# Substitutions in a minibinder against a C2 domain

The target is a C2 domain-containing protein from Bilateria.

Target sequence: MGDICFSLRYVPTTGKLTVNILEAKNLKKMDVGGLSDPYVKLSLMLGGKRIKKKKTTIKKCTLNPYYNESFAFEIPFEHIQKVTLIVTVVDYDRIGTSEAIGRVVLGCSAQGAGLRHWSDMLANPRRPIAQWHTLQEMPEKG

Starting binder sequence: PEETIDELLTEAVQALQNGDEEGVRRLREMAMRRAKNPRERRLVVQFLRLAPRLIEARRREERSQ

Co-folded model of the target and the binder:
């Protein structure tokens, strides 16, 4: 599926969550007969609904995109244990339907590396914590 | 220069990781004194209640290998 590296930084008193999307590597080539033009979508979920969405620029013709792009979200500490951050790598298709390559789910209700990264972020106020993640398959819509 | 609440919370987590119980208690009191309102006081309490659980969860996961 591929791997993605990003950092998380959270400042409890201001509620500022900063996500820096650094790079991805070894992205799976989609089977449609086009170029891989990956971008990264960040979706902040609360109560099962997406409350914020951010996207990186699109990197053309690469399975190893480099971004180094930062995004800020405002999440009061009262909500930080209830939100889920979904980081999705998408293969952009300017003519047809863009297709998701894979995702990482982060949050207190996540499992594995997603929970570990979120927990490390919370345990290290103000400090950016970078980690590589293996992209996971997209679930059924619904 | 006066340390912020966030800086004191960072130091408190380090004290927790090092098993420095006296340090945690001191840093908690300092952070509570910095709190300007009920919201910040609740933040300090809630954060310091959460921090040991985050550290413990990682240790449990490592032991289950």
């Amino acid at each position: 599926m591929g791997d993605i590296c990003f950092s998380l930084r959270y400042v409890p008193t201001t509620g500022k969550l900063t996500v820096n999307i650094l790079e991805a590597k070894n992205l799976k080539k989609m089977d449609v007969g086009g170029l891989s033009d990956p971008y990264v979508k960040l979706s902040l979920m609360l109560g099962g609904k997406r409350i914020k969405k951010k996207k990186t620029t699109i990197k053309k013709c690469t399975l190893n995109p480099y971004y180094n792009e930062s995004f800020a979200f405002e999440i009061p500490f009262e909500h930080i244990q209830k939100v889920t951050l979904i980081v999705t790598v998408v293969d952009y298709d300017r003519i047809g339907t863009s297709e998701a390559i894979g995702r990482v789910v982060l949050g207190c209700s996540a499992q594995g590396a997603g929970l570990r990264h979120w927990s490390d972020m919370l345990a290290n106020p103000r400090r950016p914590i970078a980690q590589w993640h293996t992209l996971q398959e997209m679930p059924e819509k619904g | 220069p006066e340390e912020t609440i966030d800086e004191l919370l960072t130091e408190a987590v380090q004290a927790l990781q090092n098993g420095d119980e006296e340090g945690v208690r001191r840093l908690r009191e300092m952070a509570m004194r910095r709190a300007k309102n009920p919201r910040e006081r609740r933040l300090v309490v809630q954060f310091l209640r959460l921090a040991p659980r985050l550290i413990e969860a990682r240790r449990r996961e490592e032991r289950s290998q």

Every structure and binding outcome here is a model's prediction, and none has been measured in the lab.

The first variant, F47M+L54V+R58H, is a far poorer predicted binder than the starting design. All three positions lie on the binder's third helix. Originally, F47 rests against the target's P12, F77 and P125, L54 covers the target's S119, L122 and A123, and R58 forms a salt bridge with the target's D120. The model cannot place the variant reliably, so there are no new contacts to compare. Losing the aromatic ring, shortening the leucine and giving up the arginine's charge could each contribute. The starting design remains the parent, meaning the best design so far, on which the next variant is built.

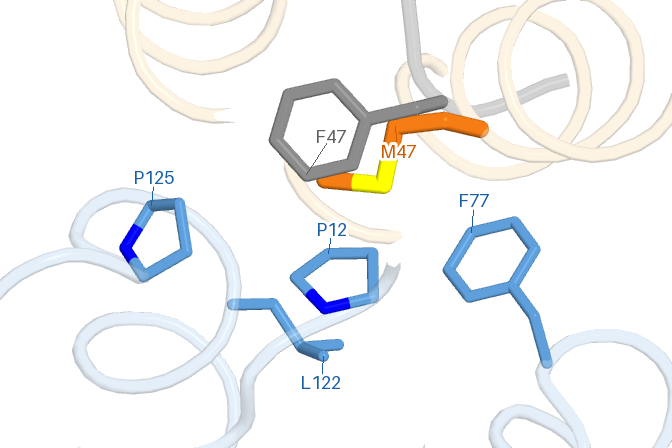
F47M beside target residues P12, F77, L122 and P125, with the old side chain in gray, the new one in orange and the target's residues in blue. Each close-up shows one of several predicted models, with close polar atoms joined by dashes; the text counts only contacts that most of the models share.

With L43G+R58Q, predicted binding is much weaker, and the parent stays. Its L43, also on the third helix, nestles among the target's P12, T13 and F77. Glycine has no side chain to fill that space and tends to loosen a helix, while neutral glutamine cannot replace R58's charge pairing with target D120. Either loss might explain why no dependable bound structure emerges.

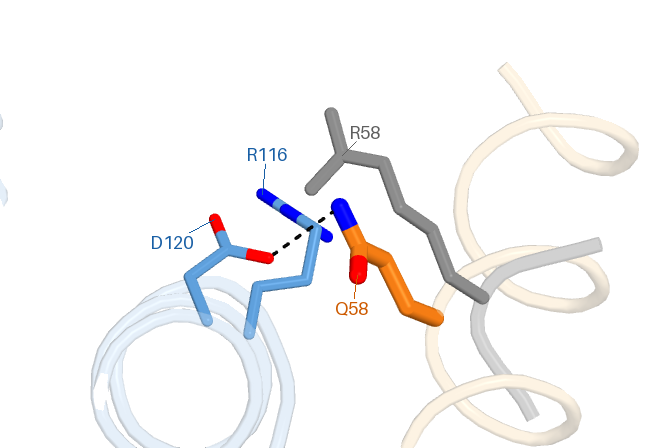
R58Q with the target's R116 and D120.

F47Y alone leaves predicted binding about the same. Tyrosine keeps the ring's contacts with target P12, F77 and P125 and adds a hydrogen bond to the backbone of target L122, while binder L9 comes to touch target P12. The new bond may only repay the cost of taking a hydroxyl out of water. The substitution is not kept.

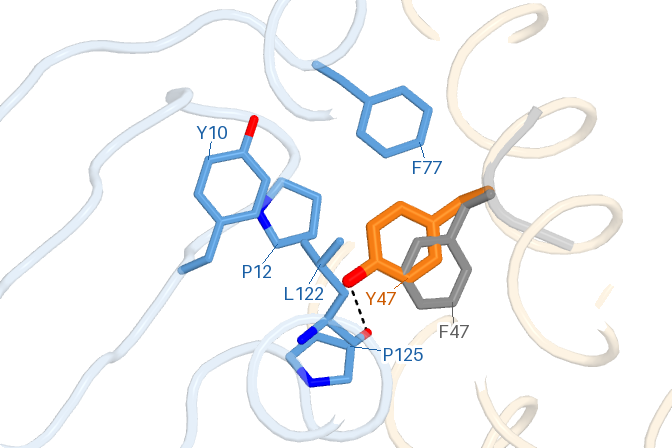
F47Y among target residues Y10, P12, F77, L122 and P125.

D6E+Q46L+L54M is far less likely to bind, by the model, and is discarded. In the parent, D6 on the first helix hydrogen bonds to both the backbone and side chain of target T13. On the third helix, Q46 lies against target F77, and L54 against target S119, L122 and A123. The variant's placement is too uncertain to read. Glutamate keeps the charge, but its extra carbon could misalign the hydrogen bonds, though the other substitutions may be equally responsible.

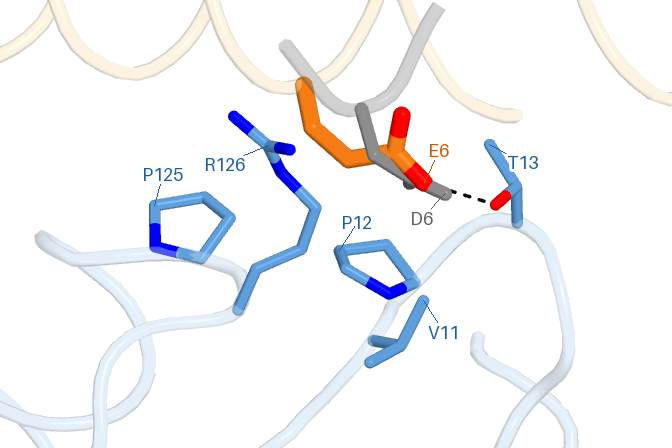
D6E near the target's V11, P12, T13, P125 and R126.

T10G makes predicted binding stronger and becomes the new parent. Threonine at this first-helix position hydrogen bonds to the target's R126 and to the backbone of its P125. Glycine gives up both bonds and only grazes that proline. In exchange, binder D6 gains contact with target P12, and binder E7 forms a salt bridge with target R126. Removing the branched side chain probably lets the helix settle so that its other residues fit better, which is a reason to look beyond a residue's own contacts when judging it.

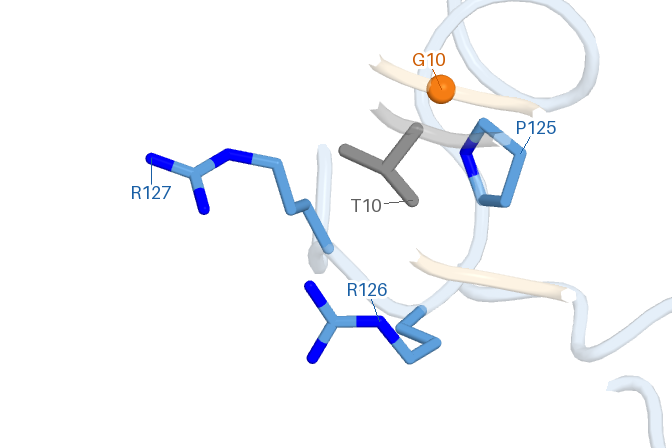
T10G opposite target residues P125, R126 and R127.

D6L+G10V+L50D gives a much poorer predicted binder and is dropped. The model finds no convincing arrangement for it, and the parent's contacts suggest three possible reasons. Leucine cannot make D6's hydrogen bonds to target T13. Valine puts a branched side chain back beside target P125. Aspartate brings a charge to the third helix where L50 lies against target F77 and Q81.

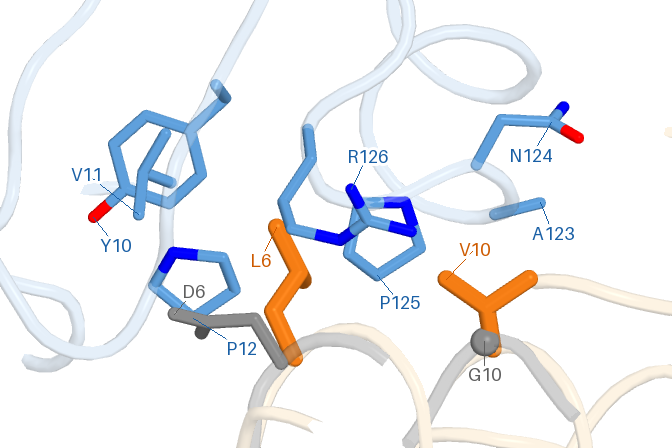
D6L+G10V, with the variant overlaid on the parent's pose, near target residues including P12, P125 and R126.

Predicted binding is essentially unchanged by I5L+R33E, so the parent stands. On the first helix, leucine touches target T13 as isoleucine does. Position 33, on the second helix, has no lasting contact with the target, which may be why reversing its charge matters so little. Elsewhere, binder A57 meets target L115, and binder E7 loses its packing against target R126.

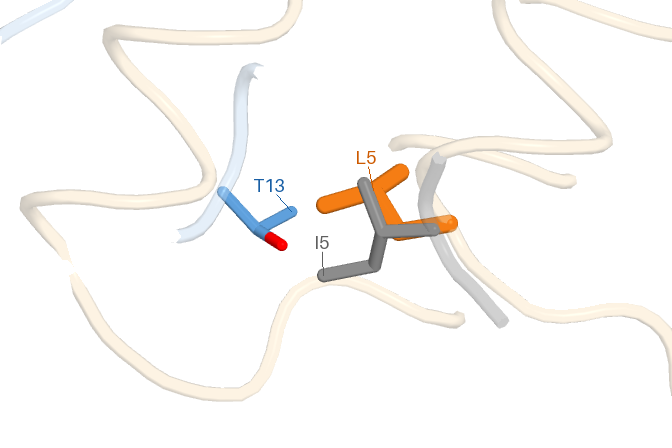
I5L next to the target's T13.

For F47W+L50A+Q65L, predicted binding is far weaker, and the variant is set aside. Tryptophan keeps target P12 but trades target F77 and P125 for Y10 and L122. Alanine at 50 only brushes target Q81, where leucine contacts both F77 and Q81, and the leucine at the binder's tail hardly reaches target R116. Binder L54 also loses target S119 and A123, and binder E61 stops lying against R116, though it gains a hydrogen bond to the backbone of target G112. The third helix seems to sit less snugly, but no single substitution can be blamed.

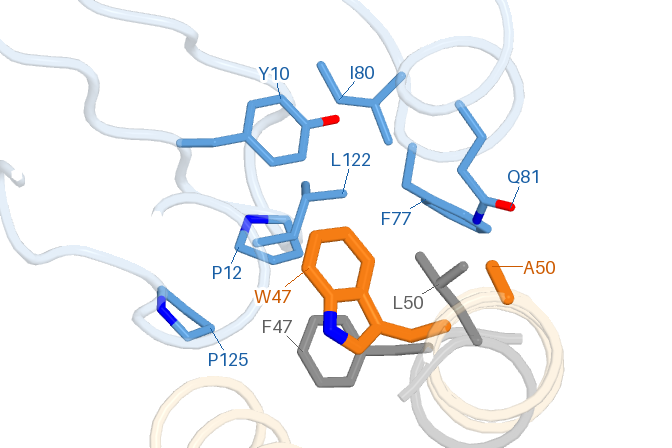
F47W+L50A with target residues Y10, P12, F77, I80, Q81, L122 and P125.

P1G+E22A+F47W is a better predicted binder, and all three substitutions pass into the parent. Position 1 at the binder's tip and position 22 on its second helix stay off the interface. Tryptophan again gives up target F77 and P125, but now fits against target Y10, P12, I80 and L122 and hydrogen bonds to the L122 backbone. Binder R39 picks up target F77, and binder A57 picks up target L115.

The tryptophan is the likeliest contributor, although it is not tested alone. Tyrosine's bond to the same backbone brought no gain, so the broader ring's packing may be what counts. The contrast with the previous variant suggests that W47 needs the support of L50, one helical turn away.

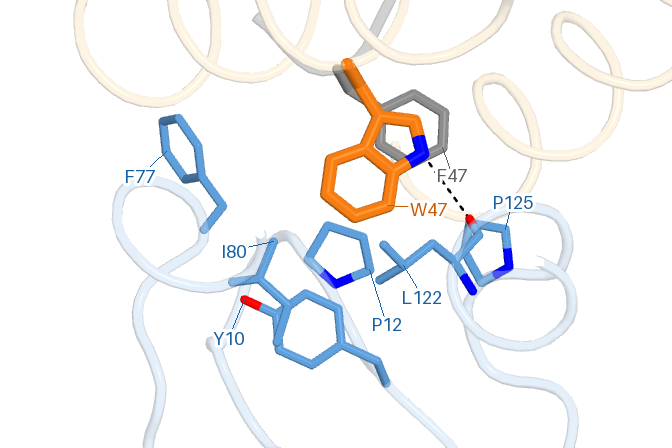
F47W among the target's Y10, P12, F77, I80, L122 and P125.

By the model, L50V+E61A is much less likely to bind, and the parent is retained. Valine still touches target Q81, and alanine, near the end of the third helix, keeps target R116 while losing G112. Other losses lie farther off: binder W47 no longer hydrogen bonds to target L122, and binder L54 leaves target S119 and A123. New contacts from binder T4 to target R126 and from binder R58 to target S119 evidently do not compensate. The smaller side chains may let the whole helix shift.

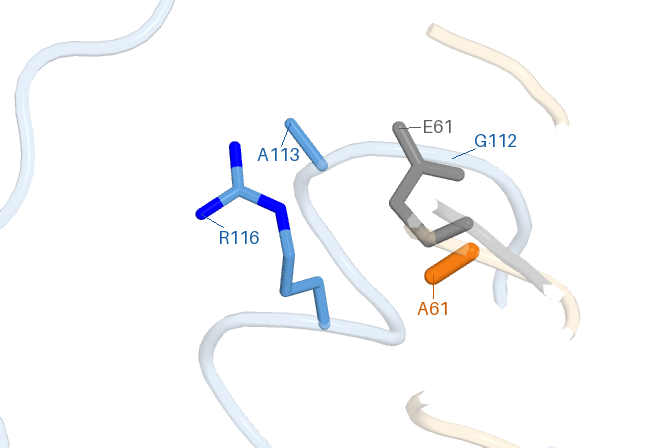
E61A beside target residues G112, A113 and R116.

R25Q is about as good a predicted binder as the parent and is not adopted. Neither arginine nor glutamine at this second-helix position holds a contact with the target, which fits the neutral result.

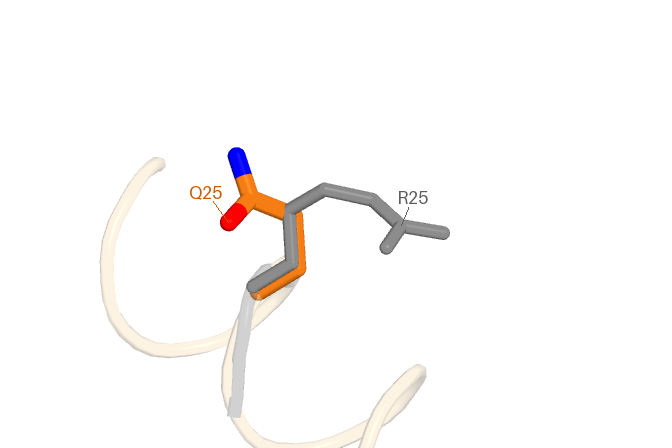
R25Q, with no target residue near enough to show.

Q46V+A57I strengthens predicted binding, and the pair is carried forward. Both sit on the third helix. Valine keeps glutamine's contact with target F77, offering the ring a wholly nonpolar partner. Isoleucine reaches target S119 as well as the L115 that alanine touches, and binder L54 gains a backbone hydrogen bond with S119. Better hydrophobic coverage is a plausible cause, though either substitution could supply it.

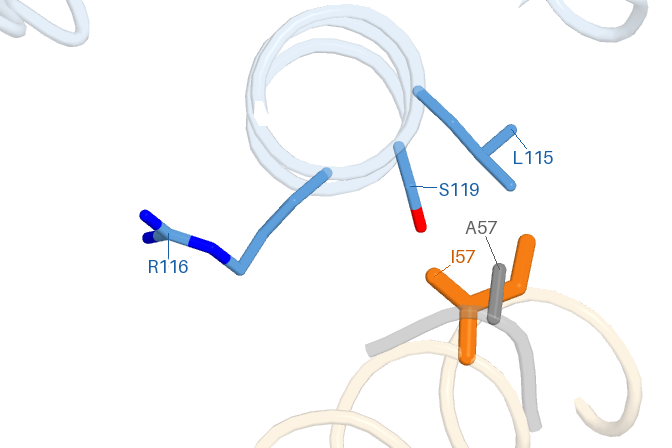
A57I with the target's L115, R116 and S119.

With E62Q, predicted binding holds steady, and the parent is unchanged. This third-helix position does not engage the target in either form. Its neighbor E61 gains a salt bridge with target R116, while binder L54 loses its backbone hydrogen bond with target S119, and the two effects may offset each other.

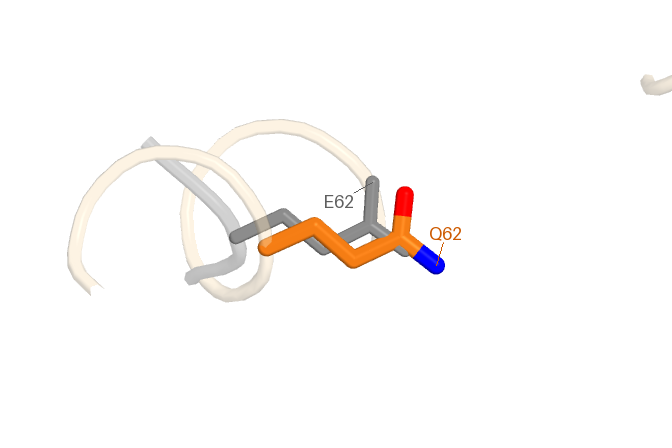
E62Q, with no target residue within drawing range.

E11L+Q14A is about as likely to bind as the parent, by the model, and is not kept. Both first-helix positions lack a regular partner on the target before and after, so the added hydrophobic surface presumably has nothing to cover. The salt bridge between binder E61 and target R116 appears here too, again without a net gain.

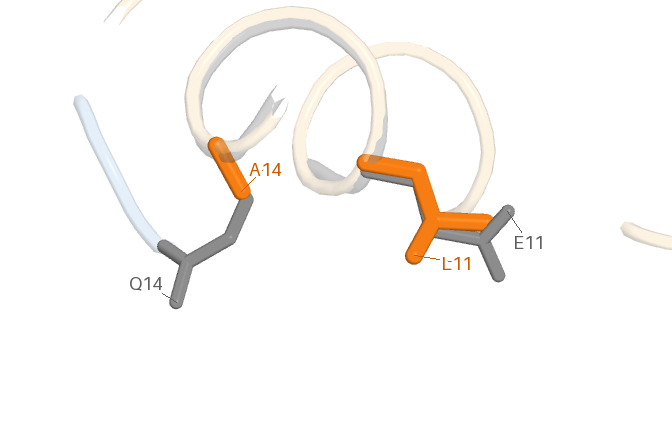
E11L+Q14A, with no target residues close enough to include.

N18R+P38E+E56A makes no appreciable difference to predicted binding, so the parent stays. Position 18 is on the first helix and the others are on the third, and none maintains contact with the target with either side chain. Binder L54 loses its backbone hydrogen bond with target S119, which suggests that this bond is not essential.

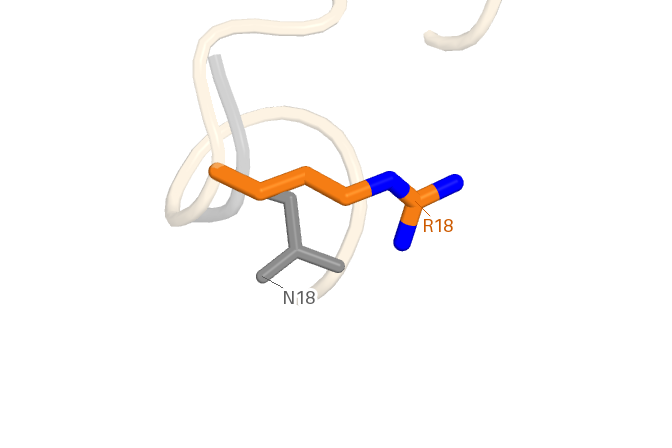
N18R, with no target residue close enough to appear.

E7D+R39W+W47M is a far poorer predicted binder and is rejected. In the parent, E7 forms a salt bridge with target R126, and R39, early in the third helix, lies against target F77 and pairs with target E78. Aspartate may be too short for the first bridge, and tryptophan cannot make the second. Methionine lacks both the broad ring that W47 sets against target Y10, P12, I80 and L122 and its hydrogen bond donor. The model gives no trustworthy complex, so these explanations remain inferences.

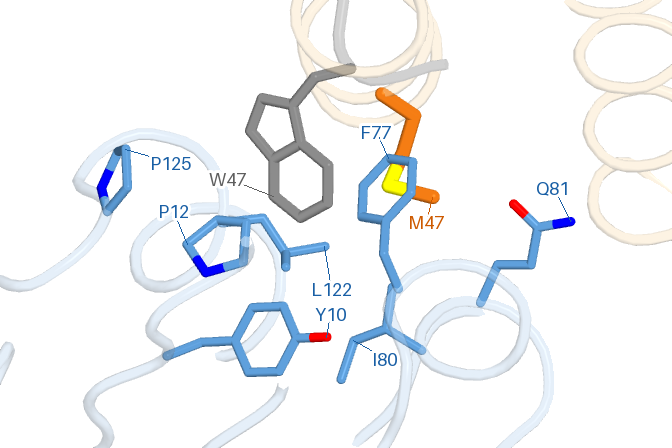
W47M among target residues Y10, P12, F77, I80, Q81, L122 and P125.

The best design overall is the parent left by Q46V+A57I, which differs from the start by P1G+T10G+E22A+Q46V+F47W+A57I. Its predicted binding is far stronger than the starting design's, and the model is confident in its interface.

Final binder sequence: GEETIDELLGEAVQALQNGDEAGVRRLREMAMRRAKNPRERRLVVVWLRLAPRLIEIRRREERSQ

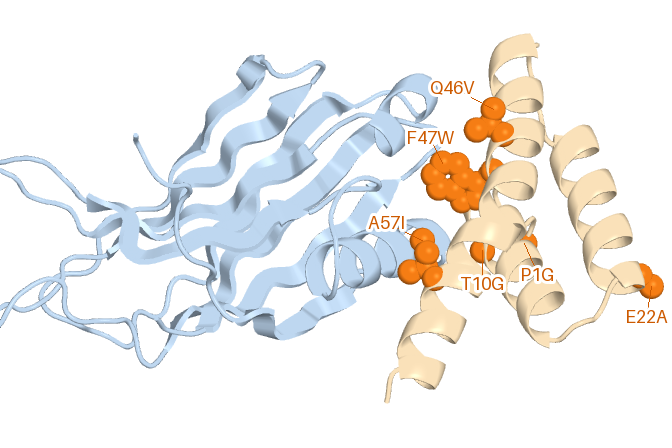
The final complex, with the target in pale blue, the binder in pale orange and the side chains that differ from the start as orange spheres.

Against this target, the predictions favor a hydrophobic stripe along the binder's third helix. It centers on tryptophan at 47, which meets target Y10, P12, I80 and L122. Around it, L43 and V46 cover target F77, L50 meets target Q81, L54 spans target S119, L122 and A123, and I57 reaches target L115. Complementary charges flank the stripe, with binder R39 and R42 at target E78, binder R58 at target D120, and binder E61 beside target R116. On the first helix, the predictions favor aspartate at 6 to hydrogen bond with target T13, glutamate at 7 to pair with target R126, and glycine at 10 to leave room by target P125.

They disfavor methionine at 47, a smaller or charged residue at 50, and replacing the binder's D6, L43, L54 or R58, although each of those warnings comes from variants with several substitutions. Variants that alter only positions away from the interface leave predicted binding about where it was.